# Fitting a nanobody to an acidic face of a carrier domain

How does a binder grip a surface where carboxylates sit right beside greasy side chains? Covering nonpolar groups pays, but taking water away from an acid costs energy unless a polar partner replaces it. That is the problem on this largely helical face of a carrier domain-containing protein from Micromonosporaceae.

The target: MSDQVMALAVARVWREVLGMHHAGPHDGFFDLGGDSLVATKLVARLRKELGIQVSLLTIFENPTIAELVDELQVLDELESDAHA

The starting nanobody: QVQLQESGGGLVQAGGSLRLTCALSERLRGISTLGWFRQPPGKEREFVASLHVTFGTTHYTDSVKGRFTISRDNAENTLYLQMNSLKTEDTAVYYCAARPKRSGRRDREYDYWGQGTQVTVSS

The predicted pose of the binder on its target:
């Protein structure tokens, strides 16, 4: 998956789970009203839609779209290298 | 590893313009953010500007807003700092830097640095 396609997909799911259509890439998930339950929904959707092994801890450590996209791009790259 | 090399520094009169260039290695895939820092004489290194690689968002320290522009040329793998309306207080060694994407890391620090280029603004 290209970096741009992943960034758009993650941003869409992140915004949808929070109900925040205009959250910027540096806005905080938990600052905008997210909590552990909403973060669990985000993890579930990211796993289903992106097929990447992502954890709840990943969300807590990367609470903005930009941080999360950076982390997931690293994880996706590692998974691709393992299958190559 | 990313390698960074600045160029374009020099002596310029106040009110003038200068464009700094930072040549980047081929390995941008692991880089989250590119930045410019500066170290004025007798002072600690300070943040100037940053650019997020994936989203293209930029951030500037207040003292340079409206005068400096950070940009990147993807085809040339090059980071720029366009500096307009230069002031004597802009005199510093300017560094380009890169922050890696986070994986297994506990911090979000800039790990990769150029050697710096001198900018001297005379009145």
């Amino acid at each position: 998956m290209s970096d741009q396609v992943m960034a758009l997909a993650v941003a869409r799911v992140w915004r949808e789970v929070l109900g925040m259509h205009h959250a910027g890439p540096h806005d905080g998930f938990f600052d905008l009203g997210g909590d552990s339950l909403v973060a669990t929904k985000l993890v579930a959707r990211l796993r289903k839609e992106l097929g990447i092994q992502v954890s709840l801890l990943t969300i807590f450590e990367n609470p903005t779209i930009a941080e999360l996209v950076d982390e997931l791009q690293v994880l996706d790259e590692l998974e691709s290298d393992a299958h190559a | 590893q990313v390698q960074l090399q600045e160029s374009g520094g020099g002596l310029v009169q106040a009110g003038g313009s200068l464009r700094l260039t930072c040549a980047l290695s081929e390995r941008l895939r692991g880089i989250s953010t590119l930045g410019w820092f500066r170290q004025p004489p007798g002072k600690e290194r300070e943040f100037v500007a940053s650019l997020h690689v994936t989203f293209g968002t930029t951030h500037y320290t207040d003292s340079v807003k409206g005068r400096f522009t950070i940009s990147r040329d993807n085809a040339e793998n090059t980071l720029y700092l366009q500096m307009n309306s230069l002031k004597t207080e802009d005199t510093a060694v300017y560094y380009c830097a890169a922050r890696p994407k986070r994986s297994g890391r506990r911090d979000r620090e800039y790990d990769y640095w150029g050697q710096g280029t001198q900018v001297t603004v005379s009145s």

Every structure here is computed, and every verdict on binding is a prediction drawn from a modeled interface, not a measurement. Numbering runs sequentially along each chain rather than by an antibody scheme. A script picks the substitutions, all in the binder, and each variant is compared with the parent sequence, the best design so far.

## His52Tyr/Ser103Gly

His52, in CDR2, rests against the target's His26 and Ala66 and hydrogen-bonds to its Asp70. Ser103, in CDR3, lies against target Val74.

Together, these substitutions strongly disfavor predicted binding. No reliable complex emerges. Tyrosine may be too long to reproduce the bond to Asp70, while glycine leaves nothing to cover Val74.

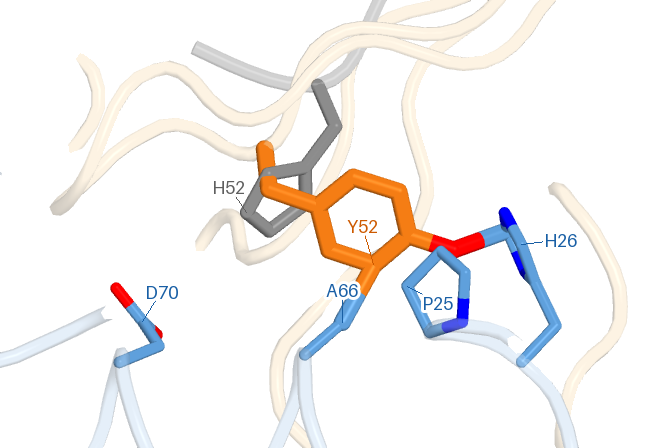
His52Tyr near Pro25, His26, Ala66 and Asp70, with the old side chain gray, the new one orange and target residues blue. Only one of the repeated predictions is pictured each time, with dashes for its possible hydrogen bonds; only those that persist from model to model count as bonds in the text.

## Arg29Leu/Ser103Arg/Asp107Glu

Arg29, in CDR1, leans on the target's Glu77 and forms a salt bridge with it. Ser103 meets target Val74, and Asp107 has no lasting partner.

The parent sequence is by far the better predicted binder, and the variant finds no convincing placement. Leucine cannot make the salt bridge, and arginine may be a poor neighbor for Val74.

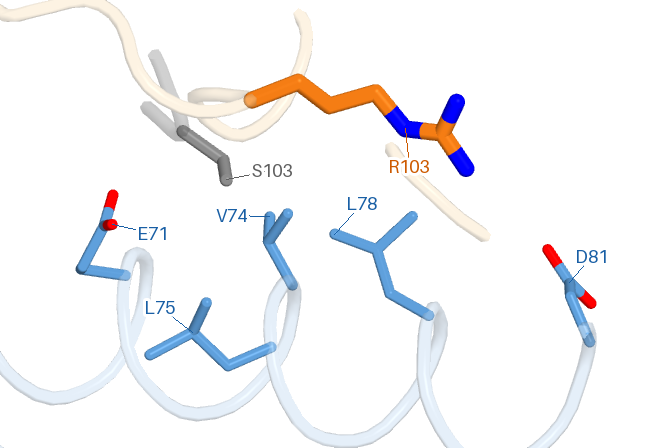
Ser103Arg near target Glu71, Val74, Leu75 and Leu78.

## Arg99Ile/Arg102Lys

Both positions are in CDR3. Arg99 makes no steady contact, and Arg102 only grazes the target's Glu71 and Val74.

I'd call this pair a predicted winner, and it becomes the parent sequence. Ile99 and Lys102 engage the target no more than their predecessors. Elsewhere, binder Arg108 gains a hydrogen bond to the backbone of target Glu67, while binder Lys101 stops packing against target Gln73. The loop may settle differently, but the contacts offer no clear explanation.

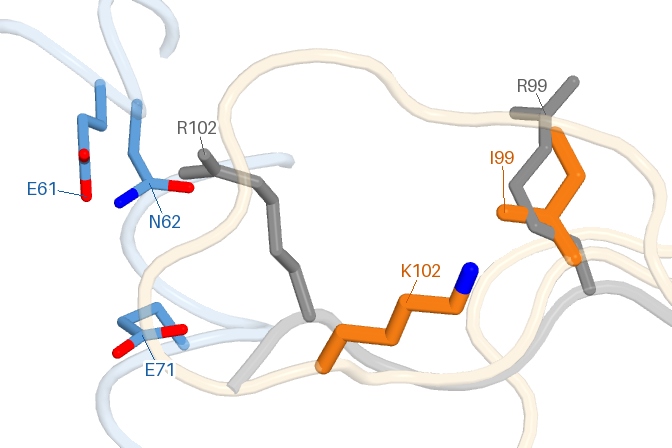
Arg99Ile/Arg102Lys with target Glu61, Asn62 and Glu71.

## Phe55Met/Ser103Ile

Phe55, in CDR2, covers the target's Ala7, Pro25, Ile65, Ala66 and Val69. Ser103 now just brushes target Glu71, Val74 and Leu75.

The substitutions favor predicted binding, and both carry forward. Ile103 packs against all the residues serine brushed. Met55 keeps only Pro25 and Ala66, and binder Arg108 loses its new backbone bond. Better burial of Val74 and Leu75 is a plausible source of the gain, though neither substitution is tested alone.

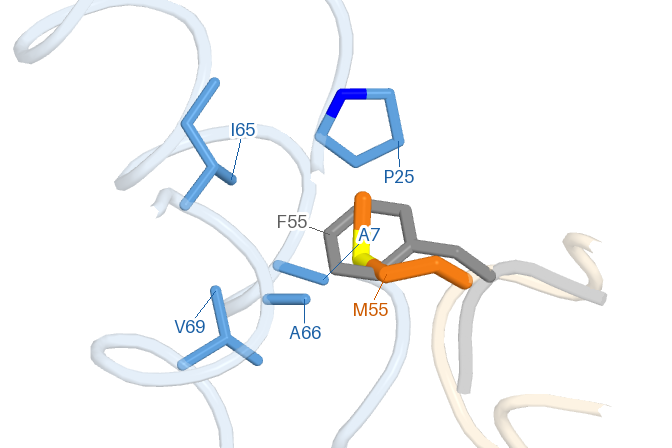
Phe55Met beside target Ala7, Pro25, Ile65, Ala66 and Val69.

## Ser32Gly/Met55Leu/Arg106Lys

Ser32, in CDR1, hydrogen-bonds to the target's Asp70. Met55 sits on target Pro25 and Ala66, and Arg106 on target Glu61.

Of the two, the parent sequence is predicted to bind much better. The variant's position on the target is uncertain. Glycine removes the hydroxyl that serves Asp70, and branched leucine may fit less easily than flexible methionine.

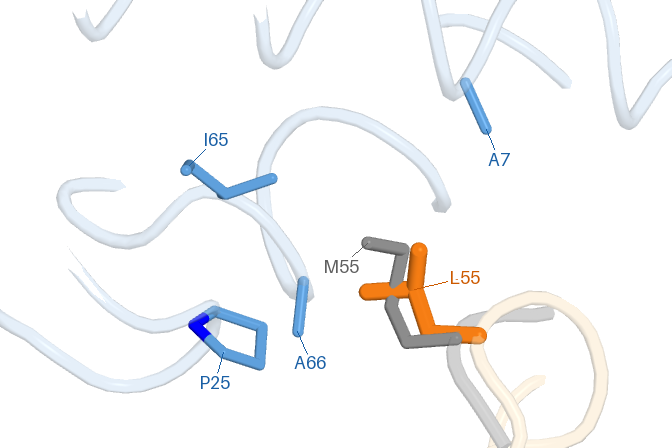
Met55Leu beside target Ala7, Pro25, Ile65 and Ala66.

## Arg29Tyr/Lys102Arg

Arg29 pairs with the target's Glu77, while Lys102 makes glancing contact with target Glu71.

I'd call this a predicted loser. Tyr29 holds no steady contact, and the restored Arg102 grazes Glu71 just as lysine does. The lost salt bridge is the visible cost, although undoing the earlier change at 102 could also contribute.

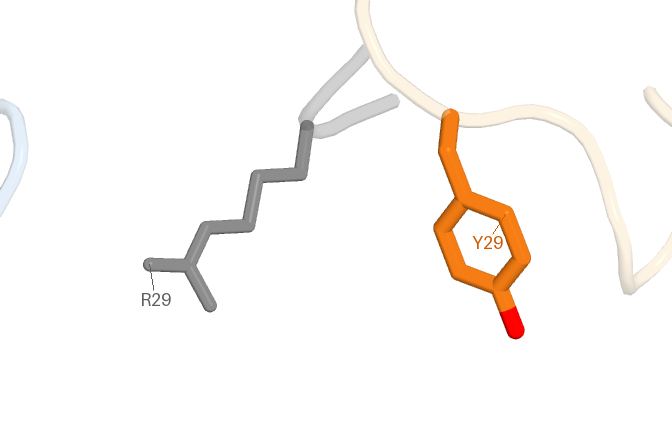
Arg29Tyr, with the old binder overlaid on the new pose and no target residue near enough to draw.

## Ser32Phe/His52Trp/Lys102Gln

Ser32 and His52 both hydrogen-bond to the target's Asp70, with His52 also against target His26 and Ala66. Lys102 skims target Glu71.

These substitutions weigh heavily against predicted binding, leaving no dependable pose. Large rings replace compact partners of Asp70, which probably crowds the carboxylate and leaves it poorly satisfied.

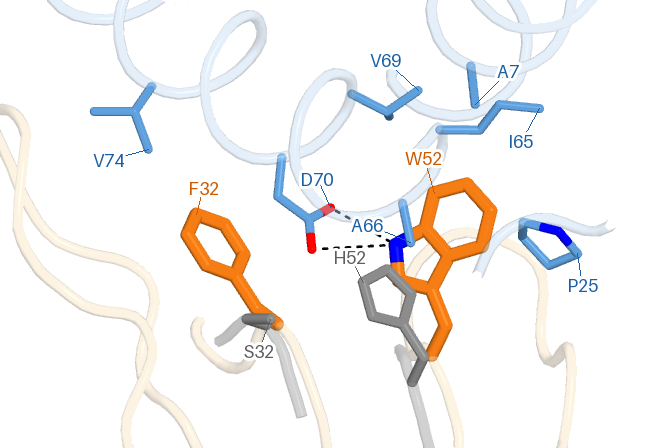
Ser32Phe/His52Trp with target residues including Pro25, Ala66, Val69, Asp70 and Val74.

## Arg29Ile/His52Phe/Arg105Lys

Arg29 bridges to the target's Glu77, His52 contacts its His26, Ala66 and Asp70, and Arg105 hardly reaches its Glu61.

The parent sequence comes out far ahead as the predicted binder, and the variant does not dock convincingly. Phenylalanine keeps a flat ring but lacks histidine's hydrogen-bonding nitrogens. Isoleucine also forfeits the salt bridge, so either loss could matter.

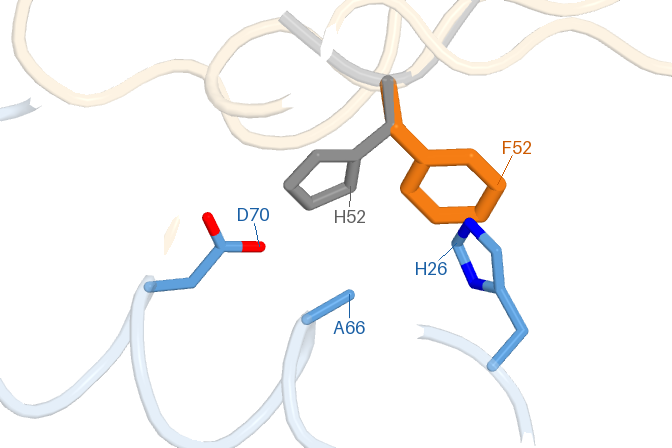
His52Phe, overlaid on the earlier design's pose, near target His26, Ala66 and Asp70.

## His52Val/Lys101Ile

His52 supplies its bond to the target's Asp70. Lys101 lies across target Asp70 and Val74 and hydrogen-bonds to target Gln73.

I'd call this pair a heavy predicted loser, with no trustworthy arrangement to inspect. Both replacements are pure hydrocarbon, so Asp70 likely loses a hydrogen bond and a neighboring positive charge at once.

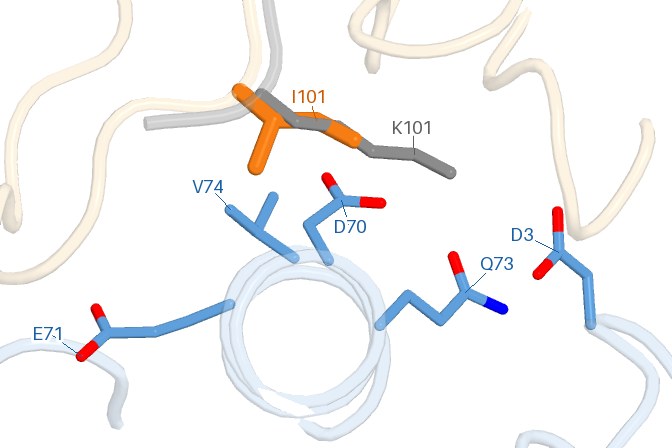
Lys101Ile, overlaid on the earlier design's pose, near target Asp3, Asp70, Gln73 and Val74.

## Ile103His/Arg108His

Ile103 covers the target's Glu71, Val74 and Leu75. Arg108, further along CDR3, hydrogen-bonds to target Asn62 and rests on target Glu67.

The two histidines disfavor predicted binding. His103 keeps Val74 and Leu75 and makes a hydrogen bond to Glu71, but His108 loses Asn62 and scarcely meets Glu67. Shorter and mostly uncharged, histidine seems a poor stand-in for this arginine, and the new bond at 103 does not rescue the variant.

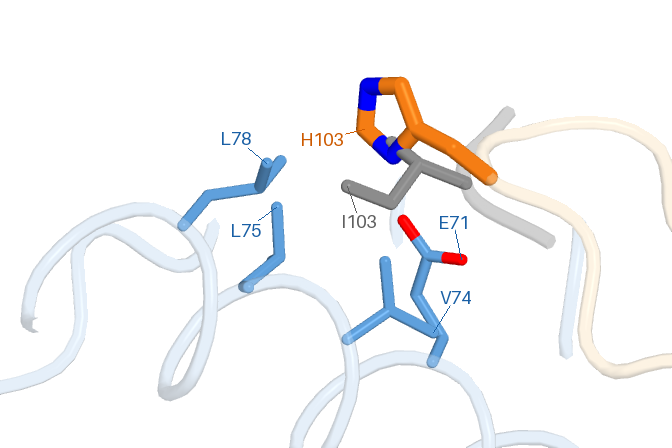
Ile103His beside target Glu71, Val74, Leu75 and Leu78.

## Arg29Tyr/Thr57Ile/Gly104Ala

Arg29 pairs with the target's Glu77. Thr57, in CDR2, touches target Pro25 and His26, hydrogen-bonding to the latter. The backbone of Gly104 bonds to target Glu71.

Between the two, predictions overwhelmingly prefer the parent sequence. The variant has no well-defined binding mode. Tyr29 has already appeared in a variant that still docks, so the missing hydroxyl at 57 or a stiffer backbone at 104 may add to the damage.

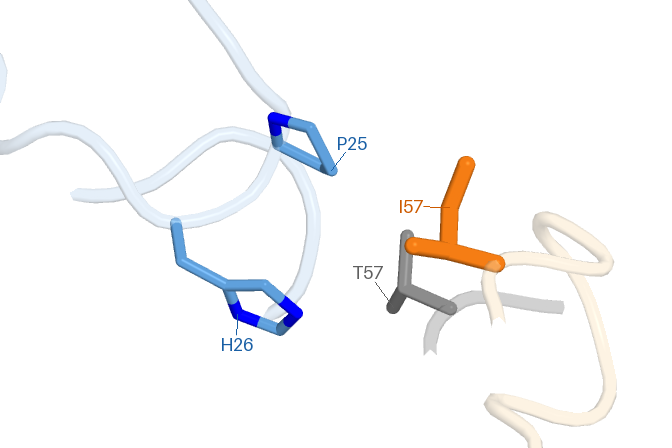
Thr57Ile beside target Pro25 and His26.

## Lys101Met/Ile103Tyr

Lys101 spans the target's Asp70 and Val74 and bonds to its Gln73. Ile103 sits on target Glu71, Val74 and Leu75.

I'd call this a loser by a wide predicted margin, and its placement is unresolved. Methionine mimics lysine's long chain without the amine that can bond to Gln73. Tyrosine may also be too bulky at 103.

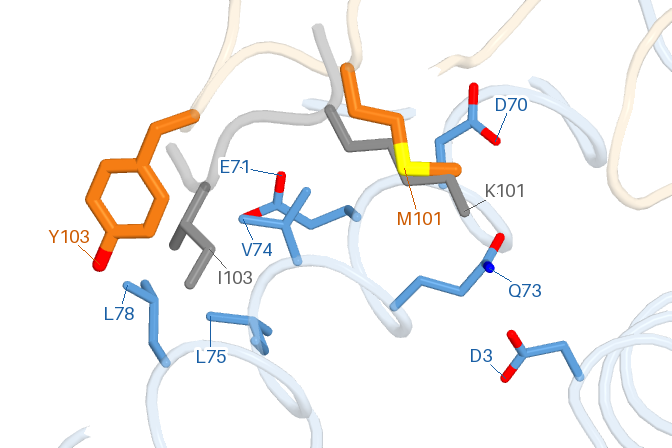
Lys101Met/Ile103Tyr with target residues including Asp70, Glu71, Gln73, Val74 and Leu75.

## Ile103Leu/Arg105Asn/Arg106Thr

Ile103 packs against the target's Glu71, Val74 and Leu75. Arg105 grazes target Glu61, and Arg106 lies against it.

This CDR3 trio favors predicted binding and becomes the parent sequence. Leu103 and Thr106 keep the old contacts, Asn105 just reaches Glu71, and binder Arg108 gains a hydrogen bond to the Glu61 backbone. Shorter neighbors may let Arg108 seat better. Notably, the design improves while shedding positive charge against an acidic target.

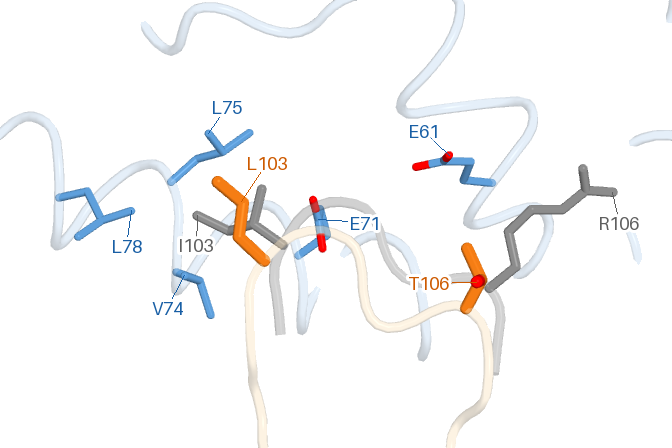
Ile103Leu and Arg106Thr with target Glu61, Glu71, Val74, Leu75 and Leu78.

## Lys101Ser/Arg108Thr

Lys101 rests on the target's Asp70 and bonds to its Gln73. Arg108 bonds to target Asn62 and the Glu61 backbone, and lies along target Glu67 in a salt bridge.

The parent sequence is much the stronger predicted binder, with no credible complex for the variant. Small hydroxyl side chains probably lack both the reach and the charge these positions use.

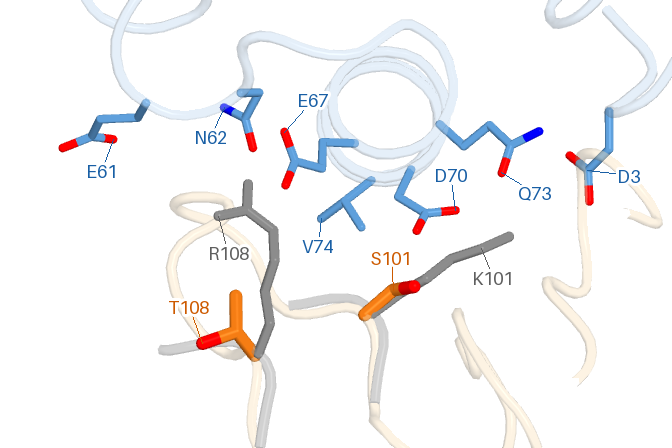
Lys101Ser/Arg108Thr, overlaid on the earlier design's pose, with target Glu61, Asn62, Glu67, Asp70 and Gln73.

## Lys101Gly/Arg108Lys

Again, Lys101 serves the target's Asp70 and Gln73, and Arg108 links its Glu61, Asn62 and Glu67.

I'd call this a major predicted loser, lacking any secure pose. Lysine preserves the charge at 108 but may not match the hydrogen-bond network of arginine's broad guanidinium group. Deleting the side chain at 101 could equally explain the result.

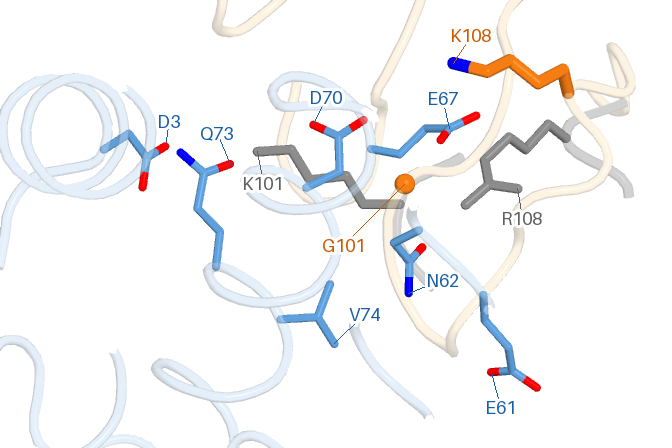
Lys101Gly/Arg108Lys, overlaid on the earlier design's pose, with target Glu61, Asn62, Glu67, Asp70 and Gln73.

## Ser32Asn/His52Phe

Ser32 and His52 share the target's Asp70, and His52 also packs against target His26 and Ala66.

The pair sharply disfavors predicted binding, and the variant cannot be placed reliably. Asparagine can donate a hydrogen bond, but from a different position than serine, and phenylalanine offers none. Asp70 appears to need precisely placed partners.

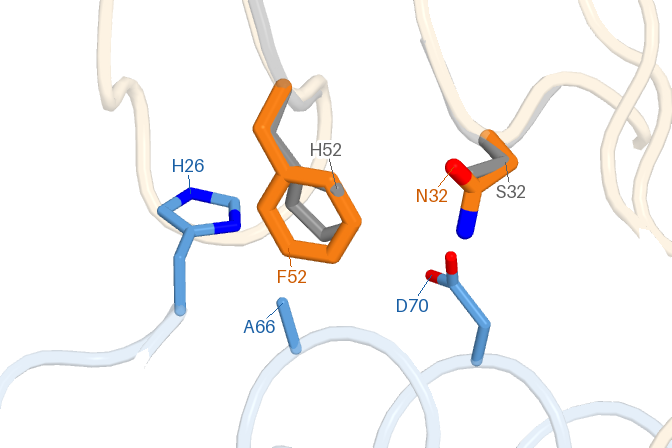
Ser32Asn/His52Phe, overlaid on the earlier design's pose, near target His26, Ala66 and Asp70.

## What this target wants

The best design carries Phe55Met/Arg99Ile/Arg102Lys/Ser103Leu/Arg105Asn/Arg106Thr. It has a confidently modeled interface and is predicted to bind far better than the starting nanobody.

Its sequence: QVQLQESGGGLVQAGGSLRLTCALSERLRGISTLGWFRQPPGKEREFVASLHVTMGTTHYTDSVKGRFTISRDNAENTLYLQMNSLKTEDTAVYYCAAIPKKLGNTDREYDYWGQGTQVTVSS

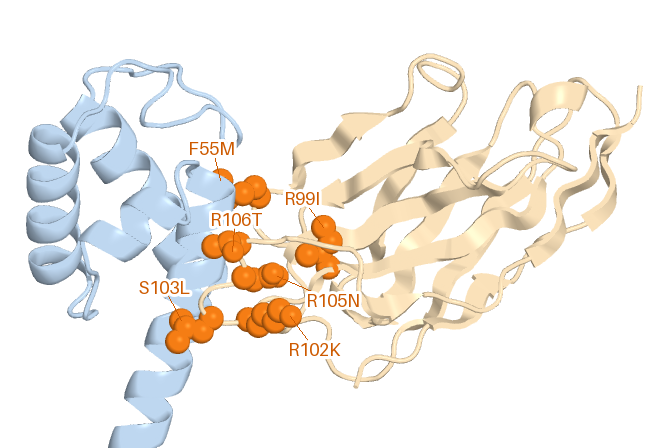
The final complex, with the target pale blue, the binder pale orange and side chains that differ from the start as orange spheres.

The predictions favor a polar center around the target's Asp70: the binder's Ser32 and His52 hydrogen-bond to it, and Lys101 lies across it to reach target Gln73. They also favor Arg108 for the target's Glu61, Asn62 and Glu67, and Arg29, whose salt bridge goes to target Asp3 rather than Glu77 in the final model. Every variant replacing one of these binder residues fares worse, though always alongside other substitutions.

On the flanks, the models favor a medium-sized aliphatic side chain at binder position 103, leucine or isoleucine, over the target's Val74 and Leu75. They accept methionine at 55 against target Pro25, Ile65 and Ala66. Binder Thr54, Thr57 and Gly104 add hydrogen bonds to target Gln73, His26 and Glu71, respectively.

The predictions discourage crowding Asp70 with large rings, replacing its partners with hydrocarbon, or shortening Lys101 and Arg108. Positive charge seems most useful where it has a definite partner, since the best design does without the arginines at 99, 105 and 106.